# Packing a helical binder onto a helix-turn-helix protein

The target is a helix-turn-helix protein from Murimonas intestini, and the sequence used may be one domain of it. The site poses a mixed chemical problem. Its helices present a greasy surface built from F16, I24, L25, Y27, C28 and V31, with acidic E34 and E35 and basic R38 close by. Next to this lies a loop, L5 to N8, with exposed backbone that can take hydrogen bonds. A binder must cover the greasy part without burying unpaired charge, and still satisfy the polar edges.

Target sequence: MAEILSYNGDYINRVFKKQTGRSILNYCQTVCMEEAARLLSTTTLDVQTIIKQLRYENRTHFNRLFKEYFQMTPGEYRVRHRKAMK

The starting binder is a 91-residue helical minibinder. Its helix 1 laid I6, L10, L13 and L14 along the target's helices, while helix 4 contributed E69, V72, L76, F80, I83 and R87. Between them, K19 and S20 sat in a loop near the target's Y7.

Starting binder sequence: MNEELIRLVLRLLLALDQKSSFKTLFREAKEVARAAKDVDPELARELQEIVDAADKALKHGHSSSSKEEDYVVKLLEILFKIIRKLRKKSQ

Folding the sequences together gives this model.
Amino acid sequence: MAEILSYNGDYINRVFKKQTGRSILNYCQTVCMEEAARLLSTTTLDVQTIIKQLRYENRTHFNRLFKEYFQMTPGEYRVRHRKAMK
Amino acid sequence: MNEELIRLVLRLLLALDQKSSFKTLFREAKEVARAAKDVDPELARELQEIVDAADKALKHGHSSSSKEEDYVVKLLEILFKIIRKLRKKSQ
């Protein structure tokens, strides 16, 4: 009888962190925050729509992380970069 | 166009973080490969080859945890190249 074993997710997470210097979750958050910033600067989508498109479930958590990454709220980011769009 | 690929990459990253089954992980990888054709067809082809090999291993019932880990590591290497490409384009 053939035995089928699942891959070791903890090992994969360690490989990921070794190669990137970051956990999978942290790396995903980075990609998400950078994409959110791009959408804020290039579109008129409201923040809730951006959160939904990026599949972030918690607006309060999103706003906190965004502020940690960019040192301003999403709304402040849009105002600053809307002027740069000309 | 890039929005679809970015969304699919984020789904795959979340599946990795959540330790999704090998089958589920490579189902997501197939979607990334499809979307990546418009961005980097060579990387898309490389990813599709790994997806096909993983699918064959699942269908034949000859996969082991060490073999599955090898496929997932190869998936990660290609995924990093795709992510780097996406981040450079957004600059």

Structures and binding effects alike are computed, not measured; they are plausible, but remain predictions.

## 1. R7G, helix 1

The first swap replaced the binder's R7, a long, charged residue near the start of helix 1 that made only slight contact with the target's Q53. R7G is expected to enhance affinity compared with the starting binder, so it became the running best. G7 lay lightly against Q53, L54 and R55, and the neighboring binder residue L8 now packed on R55. Several contacts elsewhere disappeared, including those of L13 and F80 with F16. The likely benefit is reduced bulk, which may let this end of the helix sit closer.

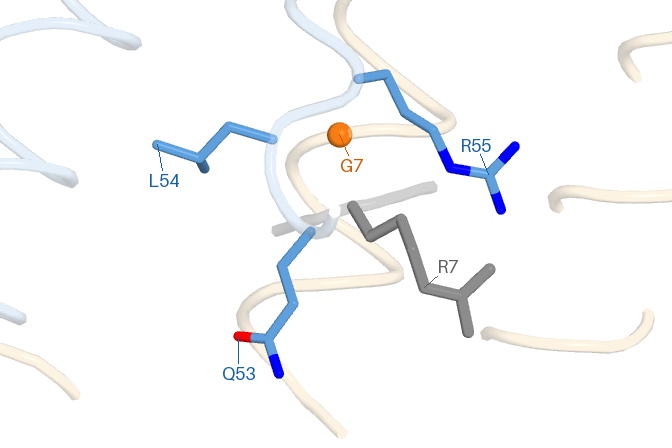
Close-up of R7G, with the old side chain in gray, the new one in orange and target residues Q53, L54 and R55 in blue. Each close-up shows one of several predicted models, with close polar atoms joined by dashes; the discussion ignores those that don't recur across predictions.

## 2. G7Q, helix 1

The same position changed again, from the running best's glycine, which grazed the target's Q53, L54 and R55, to a longer polar residue. G7Q is expected to reduce affinity, and G7 was kept. The Q7 side chain did form a hydrogen bond to the backbone of Q53, and the binder's L13 and F80 regained F16. Against that, L8 no longer packed on R55, nor L10 on C28. Side-chain bulk at position 7 probably costs more than the new hydrogen bond returns.

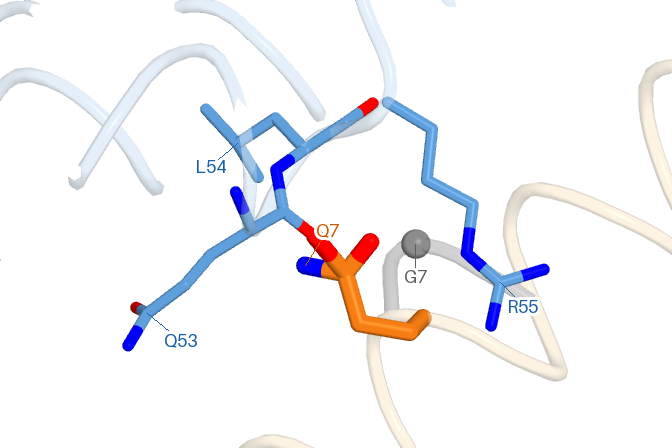
Close-up of G7Q beside target residues Q53, L54 and R55.

## 3. E69L, helix 4

On helix 4, the binder's E69 packed against the target's Y7 and N8 and hydrogen-bonded through its side chain to the backbone of N8. This swap put a greasy leucine there. E69L is expected to reduce affinity, so E69 stayed in the running best. L69 packed on Y11 and I12 instead, and F80 picked up F16 and Q19, but leucine cannot make the hydrogen bond to N8. Losing that polar interaction is the likeliest cost.

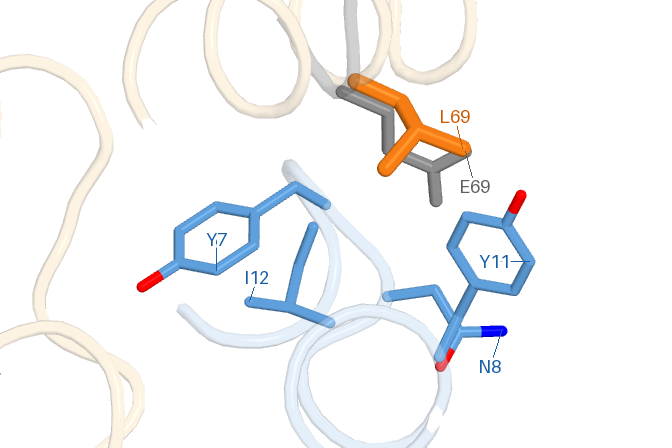
Close-up of E69L with target residues Y7, N8, Y11 and I12.

## 4. L14W, helix 1

The binder's L14 sat in the middle of the helix 1 contact surface, packed on the target's C28. The swap exchanged it for tryptophan, which is larger and aromatic. L14W is expected to leave affinity about where it was, and the running best did not change. W14 reached L25 and Y56 as well as C28, while the binder's L10 gained L54. The extra contact area brought no predicted gain, perhaps because leucine already covers the greasy patch well enough.

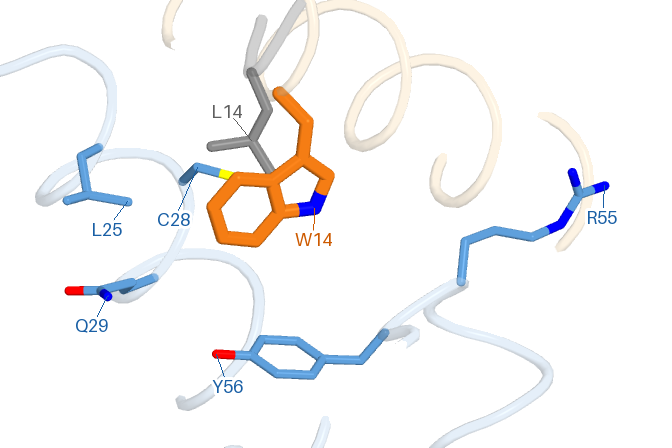
Close-up of L14W with target residues L25, C28, Q29, R55 and Y56.

## 5. L25I, helix 2

Helix 2 of the binder placed L25 against the ring of the target's Y7. Isoleucine is equally greasy and of the same size, but branched differently. L25I is expected to have no real effect on affinity, and L25 was retained. I25 packed on Y7 just as leucine had, and E69 additionally touched Y11. Keeping both size and greasiness probably explains the neutral result.

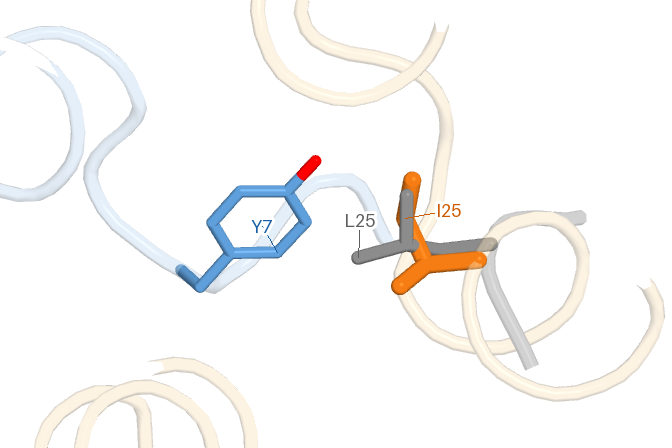
Close-up of L25I against target residue Y7.

## 6. L10Y, helix 1

In the running best, the binder's L10 nestled among the target's C28, V31 and C32, squarely on the greasy surface. The swap brought in tyrosine, a bulkier aromatic with a polar hydroxyl. L10Y is expected to reduce affinity, so the leucine remained. Y10 kept C28 and C32 and added Y56, but gave up V31; nearby, L8 lost R55 while the binder's R11 moved against it. Tyrosine's size and hydroxyl seem less suited to this greasy spot than a compact leucine.

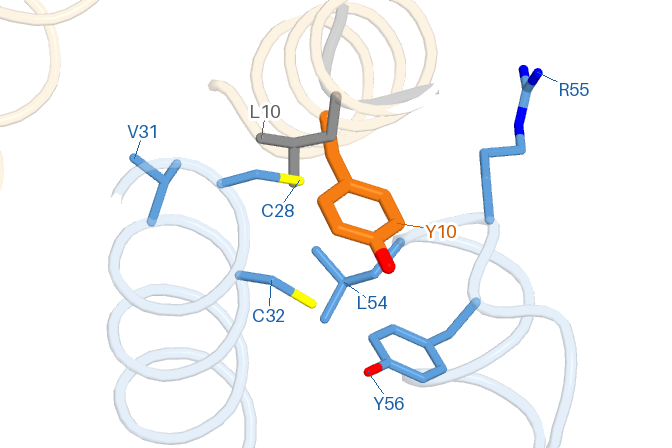
Close-up of L10Y with target residues C28, V31, C32, L54, R55 and Y56.

## 7. D17L, helix 1

At the end of helix 1, the binder's D17 packed on the target's I24, an acidic side chain against a greasy one. The swap made it leucine. D17L is expected to enhance affinity, and it joined R7G in the running best. L17 still packed on I24. Around it, the binder's K19 traded its salt bridge with D10 for contact with Y7 and a hydrogen bond to that residue's backbone, and L16 took over from S20 in using its own backbone to bond with Y7. The simplest inference is that a greasy side chain suits I24 better than a charged one.

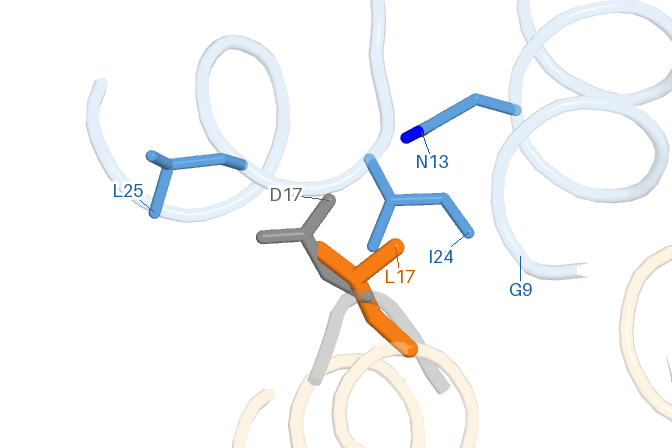
Close-up of D17L with target residues G9, N13, I24 and L25.

## 8. E69A, helix 4

Position 69 of the binder came up again. In the new running best, E69 packed on the target's Y7, Y11 and I12 and kept its side-chain hydrogen bond to the backbone of N8. Alanine removes nearly all of that side chain. E69A is expected to reduce affinity severely, and E69 was kept. The modelling did not settle on a trustworthy bound arrangement, so there are no new contacts to compare. Alanine can supply neither the hydrogen bond nor much packing, which fits the size of the predicted loss.

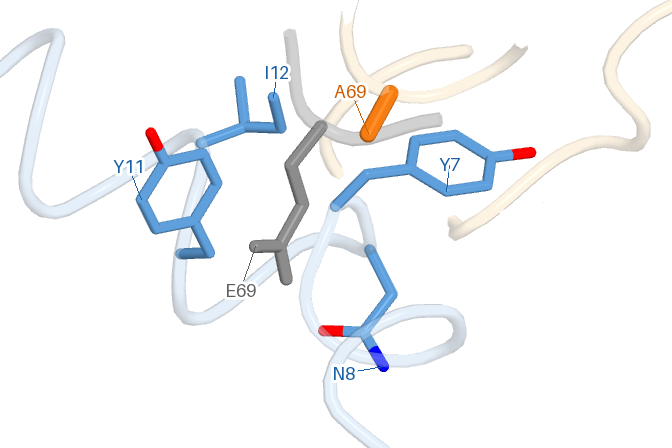
Close-up of E69A with target residues Y7, N8, Y11 and I12.

## 9. L25Q, helix 2

The binder's L25 now made only light contact with the target's L5 and Y7. The swap to glutamine kept a similar length but introduced a polar amide. L25Q is expected to reduce affinity by a large margin, leaving the running best as it was. Again no dependable bound arrangement emerged, so contacts cannot explain the loss directly. An amide placed where a greasy side chain had been is a reasonable suspect.

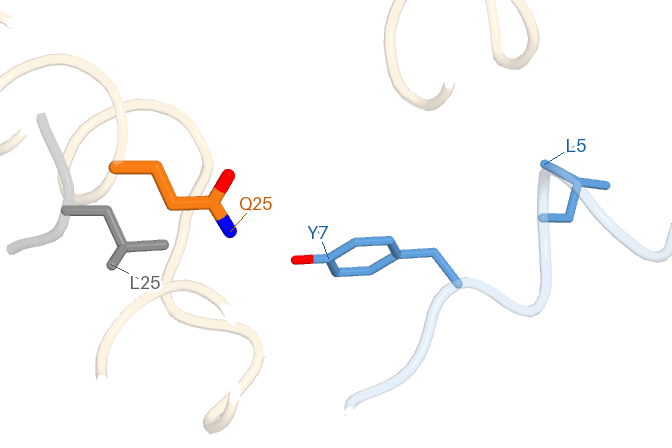
Close-up of L25Q with target residues L5 and Y7.

## 10. L25N, helix 2

Asparagine, a shorter amide, was placed at the same binder position, again replacing the leucine that lightly touched the target's L5 and Y7. L25N is expected to reduce affinity, though less drastically than glutamine, and L25 stayed. N25 hydrogen-bonded to Y7, yet the binder's K19 lost its contacts with Y7, and E68 lost a hydrogen bond to that residue's backbone. The new polar contact probably did not repay the loss of greasy surface.

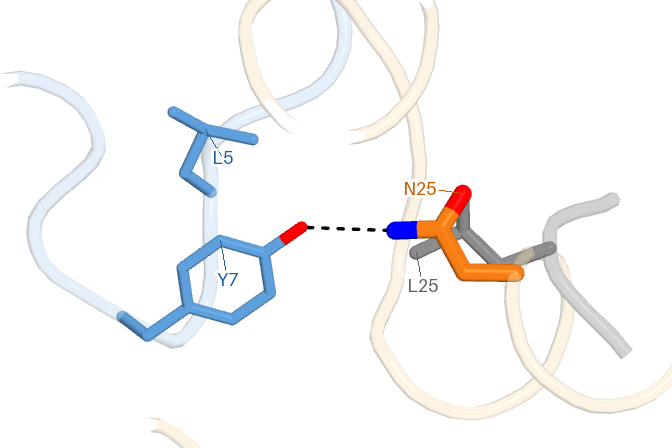
Close-up of L25N with target residues L5 and Y7.

## 11. L10N, helix 1

The binder's L10 still packed on the target's C28, V31 and C32. Here it gave way to asparagine, smaller and polar. L10N is expected to reduce affinity, so L10 was retained. N10 touched only C28, hydrogen-bonding to its backbone, and the whole binder shifted; that brought the binder's E3 near the target's E35, two like charges together. A polar side chain appears to be a poor replacement for greasy packing here.

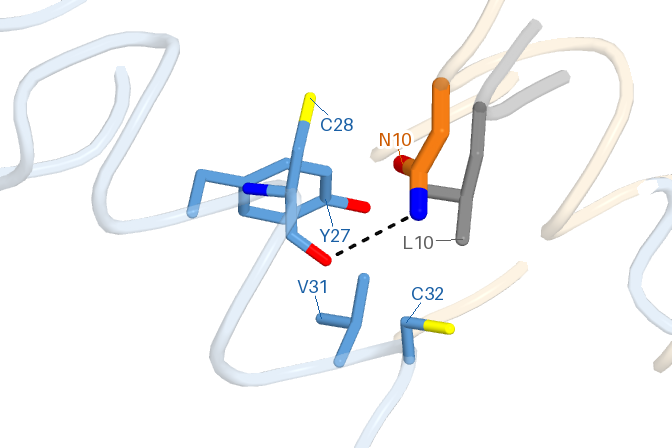
Close-up of L10N with target residues Y27, C28, V31 and C32.

## 12. L10E, helix 1

Another swap at this spot set glutamate in place of the leucine that covered the target's C28, V31 and C32. L10E is expected to reduce affinity heavily, and the running best stood. No reliable bound arrangement was found, so its contacts remain unknown. Putting a negative charge against a greasy surface is likely to be costly.

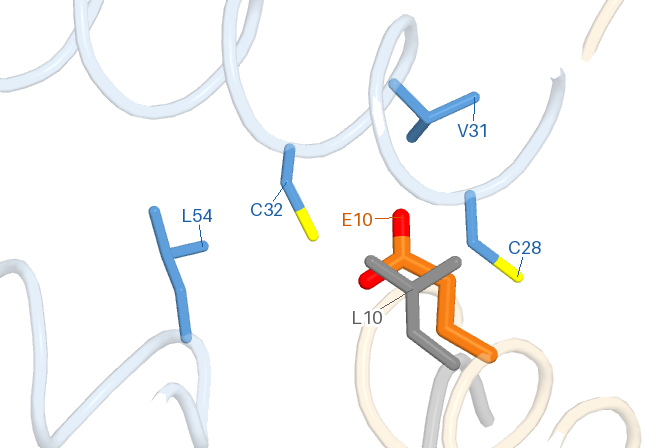
Close-up of L10E with target residues C28, V31, C32 and L54.

## 13. E77D, helix 4

The binder's E77, on helix 4, only brushed the target's Q19. Aspartate keeps the negative charge on a side chain one carbon shorter. E77D is expected to reduce affinity very strongly, and E77 was kept. The model gave no bound arrangement worth interpreting. Such slight contact with Q19 does not account for so large an effect, and the cause is left open.

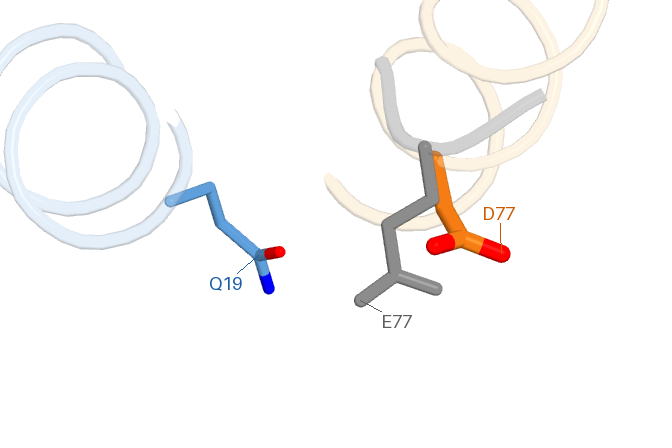
Close-up of E77D near target residue Q19.

## 14. E3T, helix 1

Near the start of helix 1, the binder's E3 formed a salt bridge with the target's R38 and packed on L39. The swap to threonine removed the charge and shortened the side chain. E3T is expected to enhance affinity, and it was carried forward alongside R7G and D17L. T3 hydrogen-bonded to E35 and packed on L39, Q53 and L54, although the binder's R87 lost a salt bridge with E35. Taking a negative charge away from the neighborhood of acidic E35 may outweigh the lost pairing with R38.

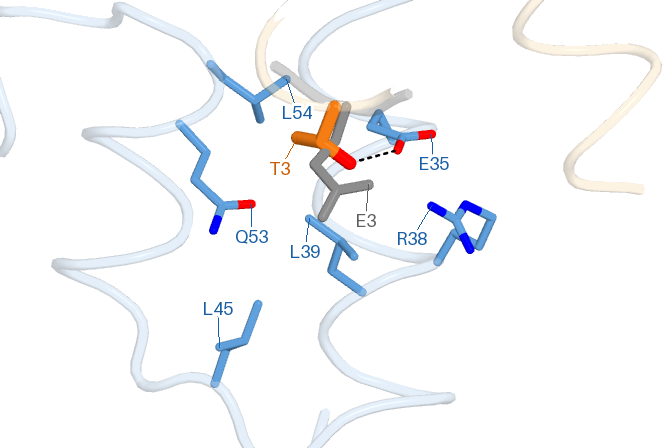
Close-up of E3T with target residues E35, R38, L39, L45, Q53 and L54.

## 15. G7I, helix 1

The binder's G7, still lying lightly against the target's Q53, L54 and R55, was exchanged for isoleucine, which is greasy and branched. G7I is expected to reduce affinity greatly, so the glycine stayed. I7 did pack on L54, but T3 lost its packing on L39, Q53 and L54. The added bulk probably pushed this end of the helix out of its favorable fit.

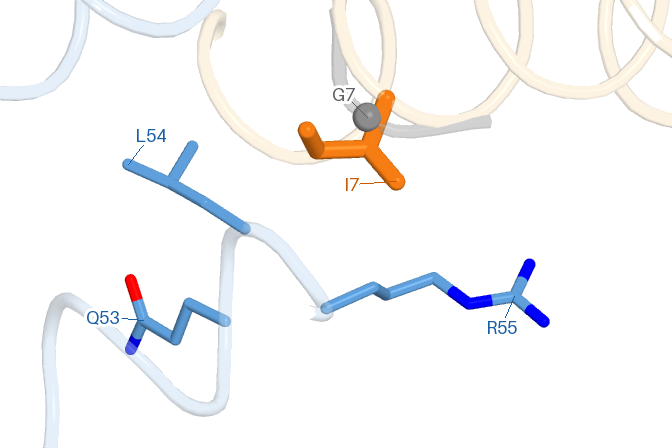
Close-up of G7I with target residues Q53, L54 and R55.

## 16. S90A, helix 4

Close to the binder's C-terminus, S90 packed on the target's R38. Alanine is nearly the same size but lacks the hydroxyl. S90A is expected to make no appreciable difference to affinity, and S90 was retained. A90 packed on R38 as before, which suggests that the hydroxyl contributed little.

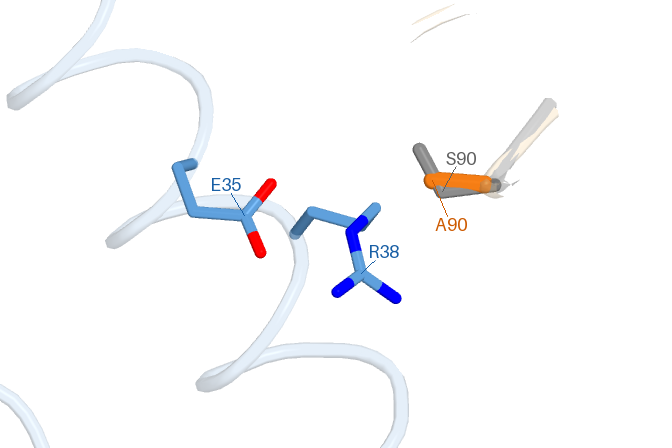
Close-up of S90A with target residues E35 and R38.

## 17. E49D, helix 3

The binder's E49 sat on helix 3 with no lasting contact to the target. The swap to aspartate preserved its charge. E49D is expected to keep affinity essentially level, and the running best was unchanged. D49 made no steady contact either, though the binder's R11 now packed on R55. Distance from the interface is the probable reason for so little effect.

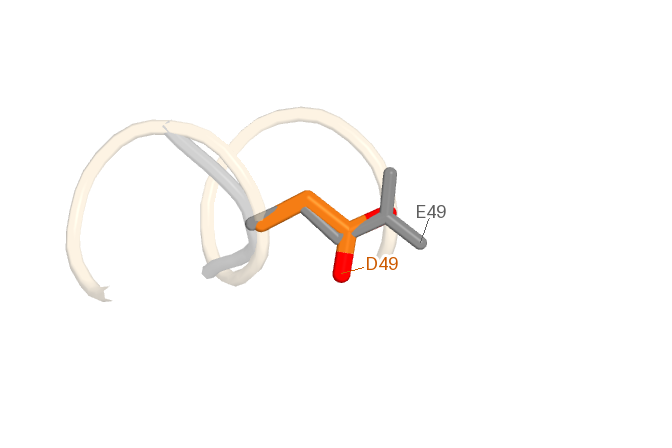
Close-up of E49D, where no target residue is close enough to be drawn.

## 18. E77N, helix 4

The binder's E77, grazing the target's Q19, was replaced this time by asparagine, neutral and about the size of aspartate. E77N is expected to leave affinity nearly unchanged, and E77 was kept. N77 grazed Q19 in the same way. Since asparagine was tolerated, shorter length alone cannot explain the aspartate result, and the contacts offer no further clue.

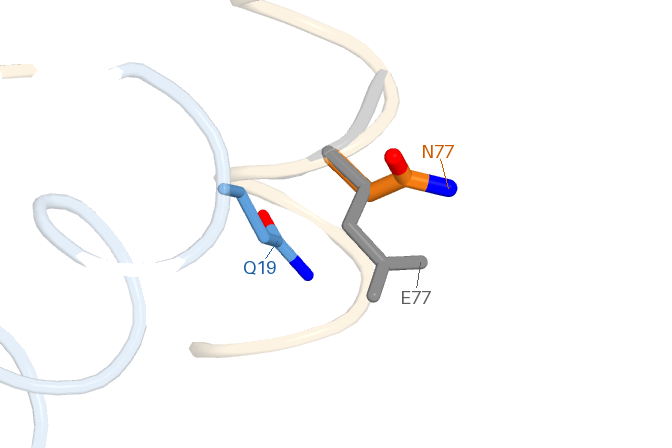
Close-up of E77N near target residue Q19.

## The best design and what this target wants

The overall best design carries E3T/R7G/D17L and is expected to enhance affinity greatly relative to the starting binder.

Best binder sequence: MNTELIGLVLRLLLALLQKSSFKTLFREAKEVARAAKDVDPELARELQEIVDAADKALKHGHSSSSKEEDYVVKLLEILFKIIRKLRKKSQ

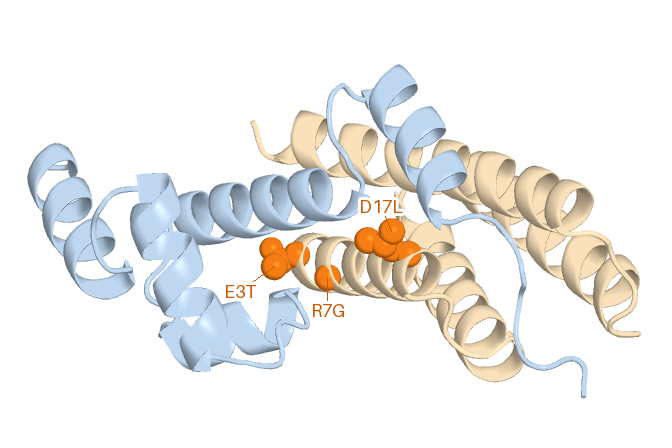
The whole final complex, with the target in pale blue, the binder in pale orange and the side chains that differ from the start shown as orange spheres.

The predictions favor a greasy center on helix 1. Binder position 10, facing the target's C28, V31 and C32, calls for leucine: tyrosine, asparagine and glutamate were all predicted to be worse, glutamate most of all. Leucine is also preferred to aspartate at position 17, against I24. At position 25, leucine and isoleucine looked interchangeable, whereas both amides were unfavorable. Position 14 accepted tryptophan without a predicted gain, so more contact is not automatically better.

Where helix 1 begins, the predictions favor little bulk and no negative charge. Glycine at position 7 outperformed arginine, glutamine and isoleucine. Threonine at position 3 was preferred to glutamate near E35, though no other residue was tried there.

Polar groups seem worthwhile where they meet a specific partner. Glutamate at position 69, bonded to the backbone of N8, was preferred to both leucine and alanine. R87 paired with E34 in the final model, but was never varied, so its importance is only suggested by its contacts. Positions 49 and 90 tolerated the mild swaps tried. Position 77 accepted asparagine but not aspartate, a difference that calls for caution rather than a rule.